# Mutating a helical minibinder against a cysteine methyltransferase

The surface of the cysteine methyltransferase covered by this binder was made up of several short helical stretches and the loops near them. It mixed small and hydrophobic residues with exposed backbone and both acidic and basic side chains. The 85-residue minibinder met it with its first and third helices.

Target sequence: MSAVDAEEYVERVLACVEQIPPGRVSTYGAIAAVIGGGPRQVGSVMAHHGGPVPWWRVVRADGSLPPSHDGRATAHYDDEGTPYNSNGRVQMREAFWDPAEPDD

Starting binder sequence: QELSDDEKYEILSRLLSIAEKVPPSKAAEMKAVARRIIKKLLKGVSPNLRKLFRYMGDEILDILDAKIEEDEEADAARRRRRRRR

This is the structural model for those sequences.
Amino acid sequence: MSAVDAEEYVERVLACVEQIPPGRVSTYGAIAAVIGGGPRQVGSVMAHHGGPVPWWRVVRADGSLPPSHDGRATAHYDDEGTPYNSNGRVQMREAFWDPAEPDD
Amino acid sequence: QELSDDEKYEILSRLLSIAEKVPPSKAAEMKAVARRIIKKLLKGVSPNLRKLFRYMGDEILDILDAKIEEDEEADAARRRRRRRR
Repeated sequence: MSAVDAEEYVERVLACVEQIPPGRVSTYGAIAAVIGGGPRQVGSVMAHHGGPVPWWRVVRADGSLPPSHDGRATAHYDDEGTPYNSNGRVQMREAFWDPAEPDD
Repeated sequence: QELSDDEKYEILSRLLSIAEKVPPSKAAEMKAVARRIIKKLLKGVSPNLRKLFRYMGDEILDILDAKIEEDEEADAARRRRRRRR
């Protein structure tokens, strides 16, 4: 992948993250299915470039965040009405938003 | 009796946790087992949850692929050090 393609990939991932509505979340795998690549590649983008976007809205499919982002996510969930359990895991069956089907 | 969507979700969540903890040397075996479990659990899942569960499966397998790569790199590095001694 060329350097120009890598920058475009990063921008596509971040733009997808910005479309996730408050109170909802998506997964690394769901974003990868729309943008291309794999969950690990999306995870790398989020770890290195995700600070300015609503990073708390991108979680593992079990509702957890990677350790590097596990700080203040629940404050954001409280503000946005995102359902999560006492362990801080997002309740994915209620909150999951599929970027391939954004109006669902 | 068929497992409910809740029961399937819990099994996939546990499988994700196991994948995170499995040693790299066992990751290929675990991937083969995980693939069979994921395929079985996706059968009969409610249509509105099928994509979420498919994405869970993809994440489990991606973790295991990363560990397989880690194991292969460690083996290659050990072979290089031994040949240079």

All structures and effects on binding here came from computer prediction, and none was measured. Each mutant was built on the current lead, the best design up to that point, and compared with it. Mutations always refer to the binder.

## 1. Y55H, M56I and E59N

In our computational screen, Y55H, M56I and E59N together were predicted to weaken binding greatly. All three sat in helix 3. Tyr55 had rested against target Gly29, Ala30, Ala33 and Phe96 and hydrogen-bonded to Asp98, while Met56 had covered target Ala61 and Asp62. Glu59 had hydrogen-bonded to the target backbone at Gly29 and Ala61. The mutant could not be docked reliably, and no single mutation could be blamed.

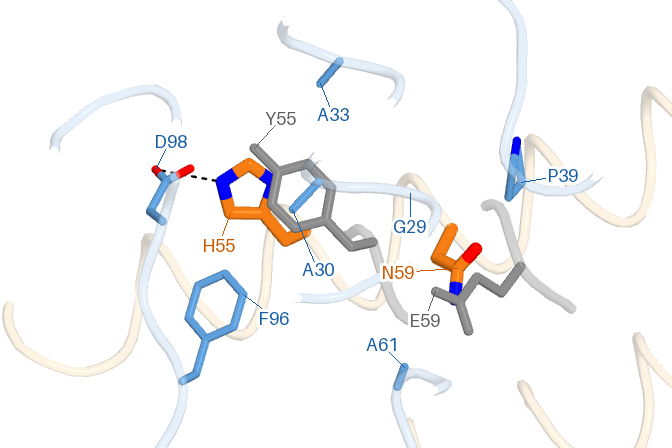
Y55H and E59N near target Gly29, Ala61, Phe96 and Asp98, with old side chains gray, new ones orange and target residues blue. These views use one predicted model apiece and draw its polar contacts as dashes; the text follows the consensus of the predictions, so the two can differ.

## 2. E59P

In terms of predicted binding, E59P made the binder far inferior to the current lead. No dependable model of the complex emerged. Proline cannot reproduce glutamate's hydrogen bonds to the target backbone and tends to distort helices, so either effect could have been responsible.

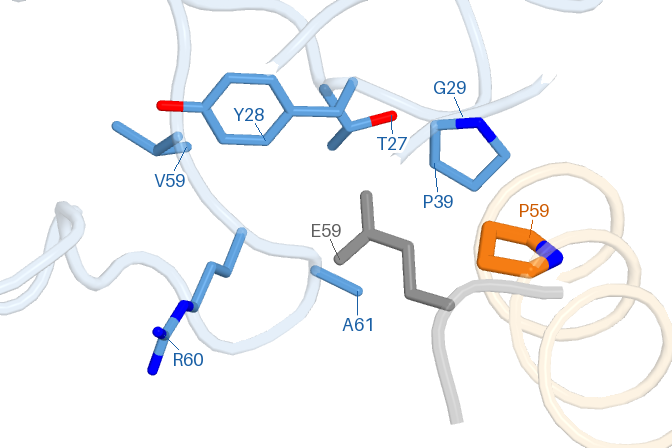
E59P beside target Gly29, Pro39, Arg60 and Ala61.

## 3. M56F

Computed scoring placed M56F above the starting design, and it became the current lead. Phe56 touched the same target loop residues as the methionine, Ala61 and Asp62. Its broad, rigid ring may have covered them more snugly than a flexible chain.

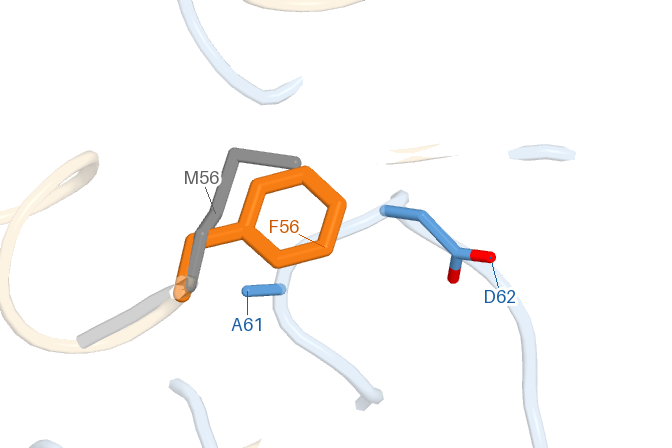
M56F against target Ala61 and Asp62.

## 4. E69Q

Predicted affinity following E69Q turned out about the same, and the mutation was not kept. Neutralizing this helix 3 residue removed its salt bridge to target Arg40, and binder Tyr9 also lost touch with target Met92. The bridge was apparently dispensable, perhaps because binder Asp62 also paired with that arginine.

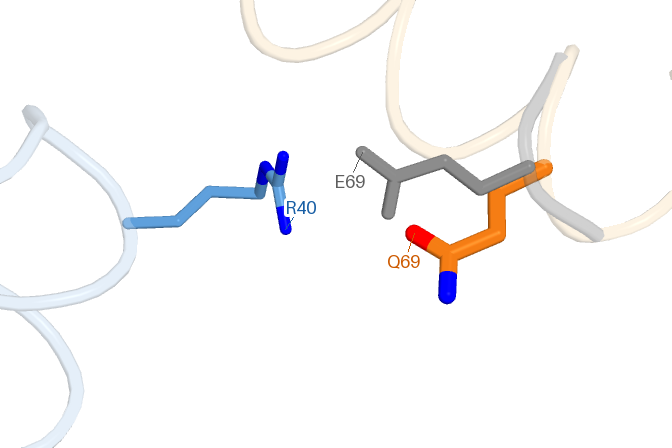
E69Q near target Arg40.

## 5. K51R and R85Q

Relative to the current lead, K51R with R85Q seemed to favor complex formation in the model, and both were carried forward. In helix 3, Arg51 kept the lysine's salt bridges to target Asp98 and Glu101 and also lay against Glu101. Position 85, at the binder's C-terminus, had no stable target contact either way. Arginine's broad charged group offered a plausible explanation, but the two mutations were not separated.

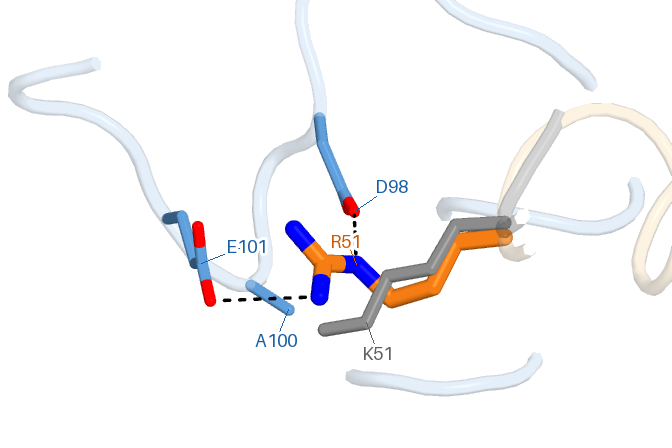
K51R beside target Asp98, Ala100 and Glu101.

## 6. F56V

Our screen predicted that F56V would weaken binding greatly. Valine still reached target Ala61 but no longer target Asp62. Binder Leu16 lost contact with target Arg60 and Asp62, and binder Glu59 lost a hydrogen bond it had by then formed with the backbone of target Tyr28. A new contact between binder Asp6 and target Arg93 did not compensate. The short, branched side chain probably left this part of the interface underfilled.

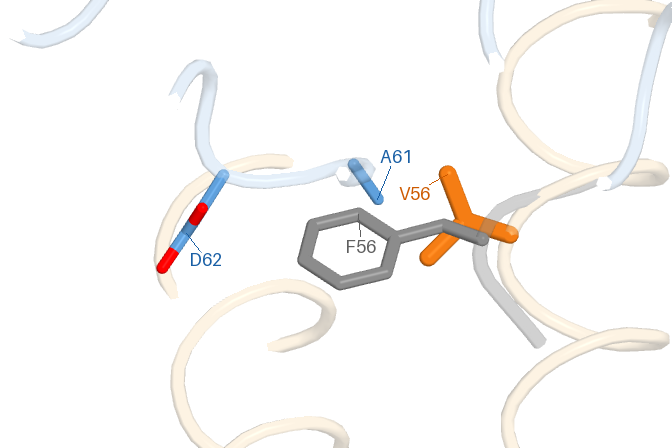
F56V against target Ala61 and Asp62.

## 7. A66L

As modelled, A66L made the binder inferior to the current lead. Both residues touched target Arg40 from helix 3, so the contacts did not explain the drop. Leucine may simply have been too bulky beside the arginine.

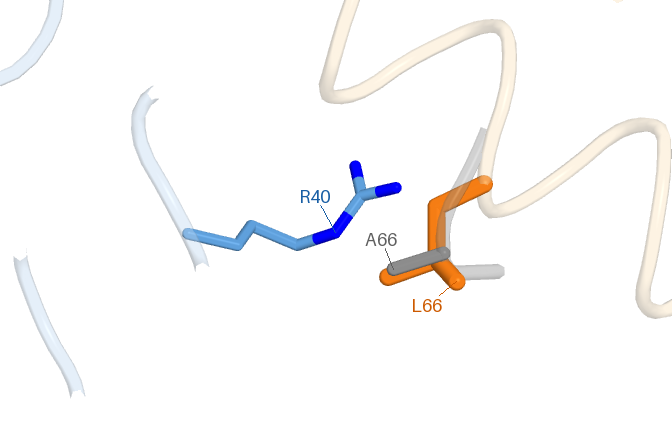
A66L next to target Arg40.

## 8. Y55L

The computed ranking put Y55L below the current lead. Of the tyrosine's target partners, leucine retained only Ala30, giving up Gly29, Ala33, Phe96 and the hydrogen bond to Asp98. Binder Arg51 also let go of target Glu101, and binder Glu59 lost its bond to target Tyr28. Hydrophobicity alone appeared to be no substitute for a long aromatic side chain with a polar tip.

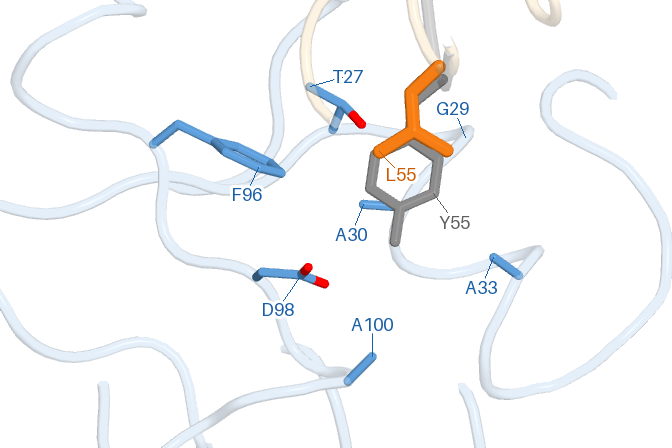
Y55L among target Gly29, Ala30, Ala33, Phe96 and Asp98.

## 9. L49I

Modelled affinity after L49I was essentially unchanged, and the lead stood. Leu49 in helix 3 had leaned on target Arg93, which isoleucine only grazed. Binder Asp62 also lost its hydrogen bond to the backbone of target Arg40. Neither contact seemed to contribute much.

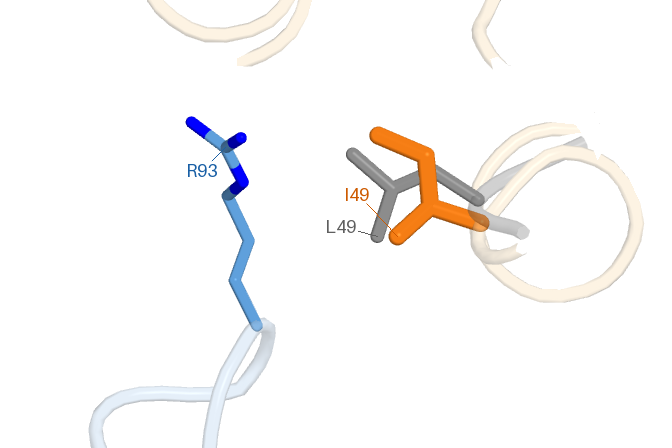
L49I near target Arg93.

## 10. Y9I, L52V and E59R

Compared with the current lead, Y9I, L52V and E59R were predicted to disfavor complex formation strongly. The mutant had no trustworthy placement on the target. Tyr9 in helix 1 had hydrogen-bonded to the backbone of target Ala61 and Asp62, and Leu52 in helix 3 had touched target Met92 and Phe96. Both became smaller, while Glu59 reversed its charge. Arginine cannot accept hydrogen bonds from backbone amides as a carboxylate can, but its share of the loss was unknown.

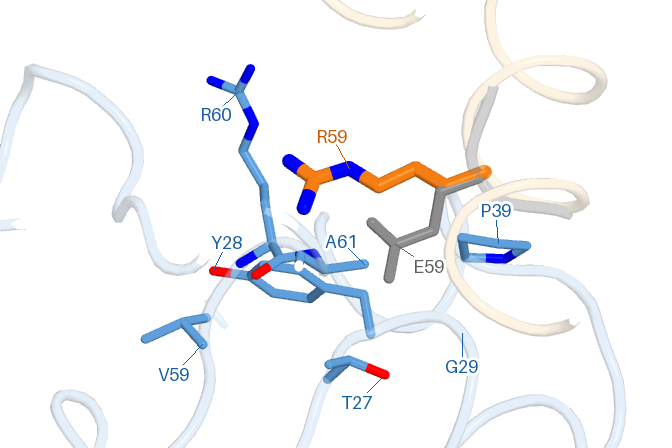
E59R laid onto the earlier design's pose, near target Tyr28, Gly29, Pro39 and Ala61.

## 11. Y55Q

In the screen, Y55Q was predicted to weaken binding severely. Glutamine reached target Gly29 and Ala30 and hydrogen-bonded to the Ala30 backbone, but abandoned Ala33, Phe96 and Asp98. Binder Glu59 lost contact with target Gly29, and binder Asp62 lost its bond to the backbone of target Arg40. Like leucine, glutamine seemed unable to span the patch from the target helix to the loop beyond.

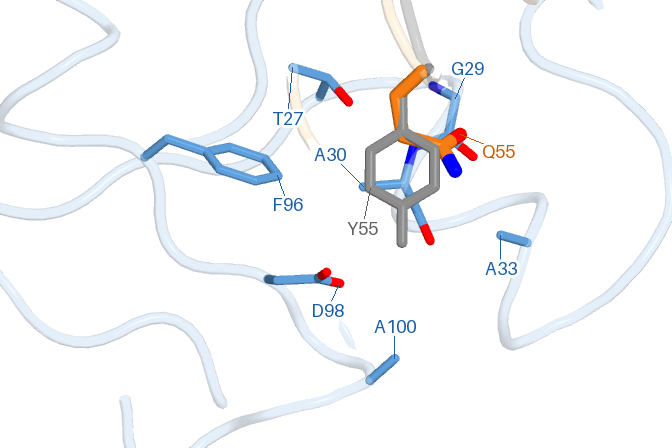
Y55Q among target Gly29, Ala30, Ala33, Phe96 and Asp98.

## 12. F56Y and D65E

For predicted binding, F56Y with D65E left the binder inferior to the current lead. Tyr56 still covered target Ala61 and Asp62, and position 65 in helix 3 only brushed target Arg40 with either acid. Elsewhere, binder Leu16 lost target Arg60, while binder Glu59 and Asp62 lost their bonds to the target backbone at Tyr28 and Arg40, respectively. The added hydroxyl may have shifted the fit, though D65E could not be ruled out.

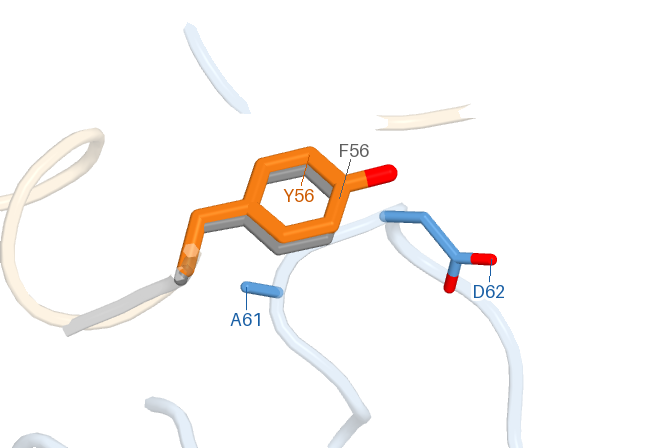
F56Y against target Ala61 and Asp62.

## 13. R51K, F56Y and E69L

Computed scoring placed R51K, F56Y and E69L together far below the current lead. Lys51 kept both salt bridges but no longer lay against target Glu101, Tyr56 kept the phenylalanine's partners, and Leu69 gave up the bridge to target Arg40. Binder Leu16 again lost target Arg60, and binder Asp62 its bond to the Arg40 backbone. Several small losses may have added up, but none was isolated.

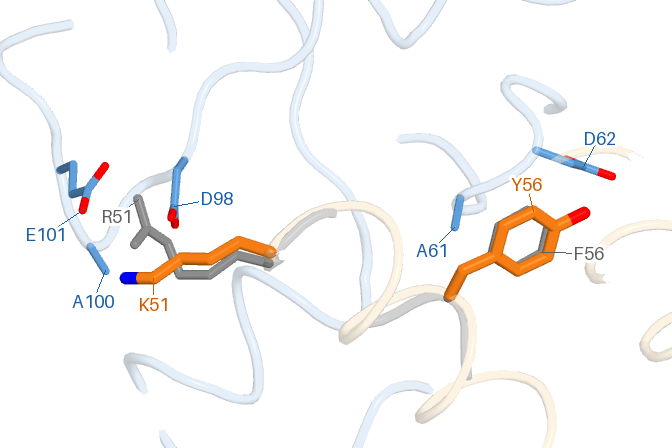
R51K and F56Y with target Ala61, Asp62, Asp98 and Glu101.

## 14. L52F

Predicted affinity following L52F turned out higher, and this mutant became the current lead. Phe52 retained the leucine's contacts with target Met92 and Phe96 and also reached Ala61. The larger ring probably filled this hydrophobic patch more completely. The gain came even though binder Asp62 lost its bond to the backbone of target Arg40.

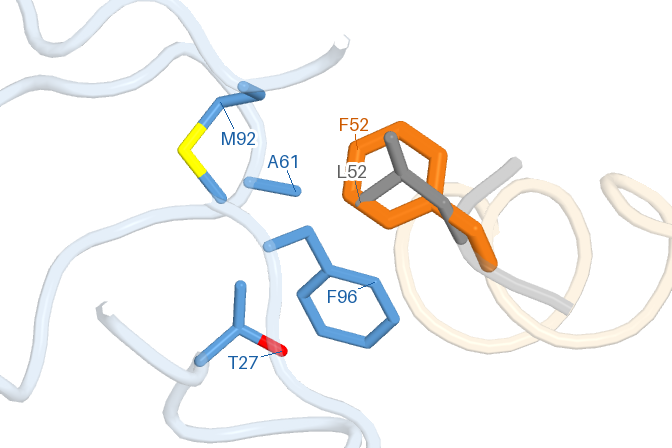
L52F among target Ala61, Met92 and Phe96.

## 15. R51E

Relative to the current lead, R51E seemed to disfavor the modelled complex. The salt bridges to target Asp98 and Glu101 disappeared, leaving only a glancing contact with Asp98. A negative charge was presumably repelled by this acidic loop, where both lysine and arginine had found partners.

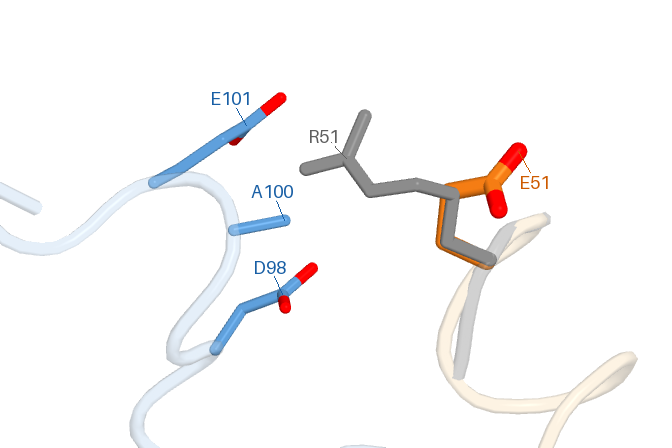
R51E beside target Asp98, Ala100 and Glu101.

## 16. L12M, E20L and D71A

Our screen predicted stronger binding for L12M, E20L and D71A together, and all three entered the current lead. In helix 1, Leu20 traded the glutamate's salt bridge with target Arg60 for a packing contact, possibly along the arginine's nonpolar stem. Positions 12 in helix 1 and 71 in helix 3 made no lasting target contact before or after. Binder Glu59 gained a hydrogen bond to target Thr27. The improvement could not be assigned to one mutation.

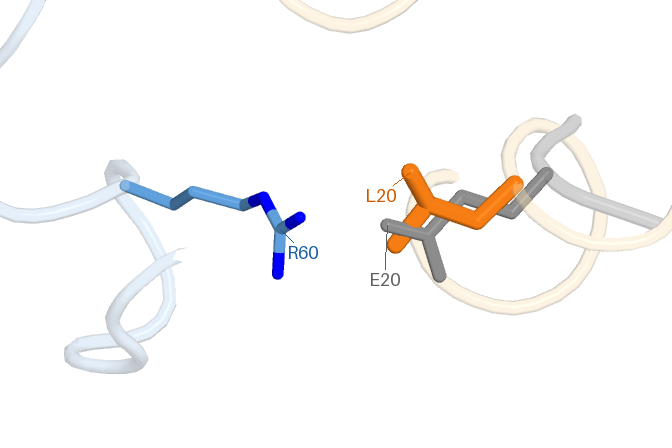
E20L next to target Arg60.

## 17. L16K, E59Y and E69Y

In terms of expected binding, L16K, E59Y and E69Y made the binder far inferior to the current lead. The complex could not be modelled with confidence. Lys16 put a positive charge where leucine in helix 1 had touched target Arg60 and Asp62, and Tyr69 removed the acidic partner of target Arg40. Tyr59 replaced the carboxylate bonded to target Thr27, Tyr28, Gly29 and Ala61. That loss was a likely contributor, since every mutant lacking Glu59 had fared this poorly.

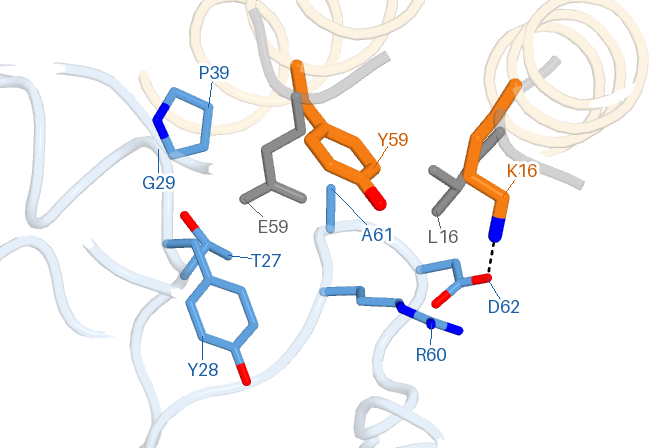
E59Y and L16K near target Thr27, Gly29, Arg60, Ala61 and Asp62.

## 18. Y9F

The computed ranking put Y9F level with the current lead, and it was not adopted. Removing the hydroxyl cost the hydrogen bonds to the backbone of target Ala61 and Asp62, while the ring stayed against target Asp62 and Met92. Those bonds apparently added little net benefit.

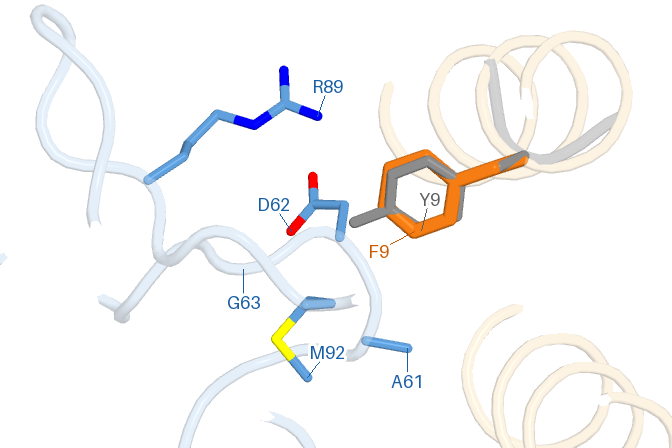
Y9F among target Ala61, Asp62 and Met92.

## 19. D5F and Y9F

Predicted affinity following D5F with Y9F was about unchanged, and neither was kept. Phe5 in helix 1 met target Arg93, where the aspartate had made no stable contact, and Phe9 behaved as before. Binder Glu59 gained contact with target Arg60 but lost its bond to Thr27. The extra aromatic contact brought no evident advantage.

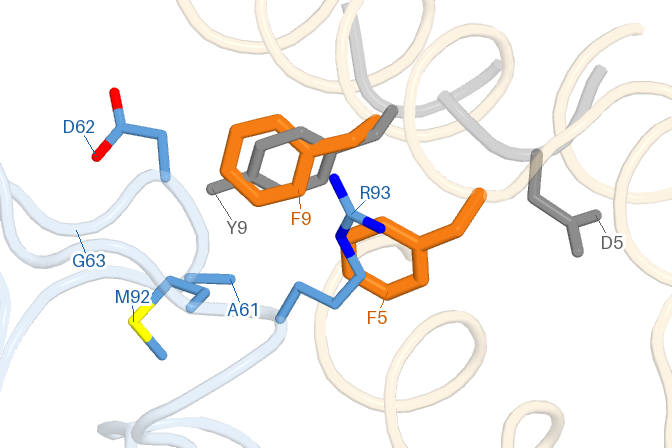
Y9F and D5F near target Asp62, Met92 and Arg93.

## The final design

The best design was mutant 16, which carried L12M, E20L, K51R, L52F, M56F, D71A and R85Q. It was predicted to bind far better than the starting binder, with a confidently modelled interface.

Final binder sequence: QELSDDEKYEIMSRLLSIALKVPPSKAAEMKAVARRIIKKLLKGVSPNLRRFFRYFGDEILDILDAKIEEAEEADAARRRRRRRQ

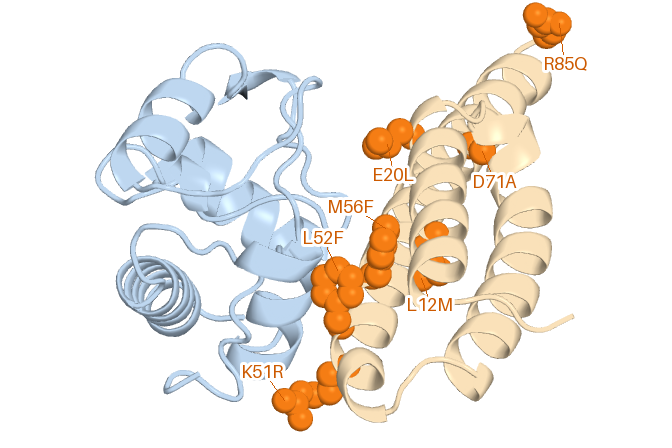
The final complex, with the target pale blue, the binder pale orange and side chains that differ from the start shown as orange spheres.

## What the predictions favored

The predictions favored an interface centered on binder helix 3. Glu59 supplied a carboxylate for target Thr27 and the backbone of Tyr28, Gly29 and Ala61, although its only single replacement was proline. Tyr55 stretched from target Gly29 and Ala30 to Phe96 and Asp98. Phenylalanine did best at position 52, against target Ala61, Met92 and Phe96, and at position 56, over target Ala61 and Asp62. Position 51 called for a positive charge, possibly arginine in particular, facing target Asp98 and Glu101.

Around this core, binder Asp62 and a small residue at 66 met target Arg40. Helix 1 contributed leucines at 16 and 20 beside target Arg60, neither tested alone, and an aromatic ring at 9. The Tyr9 hydroxyl, the Glu69 charge and the choice of leucine or isoleucine at 49 mattered little.

The changes to avoid, by these predictions, were replacing Glu59, using leucine or glutamine at 55, shrinking 56, placing an acid at 51 and adding bulk at 66. Tyrosine at 56 was also suspect, though it appeared only alongside other mutations.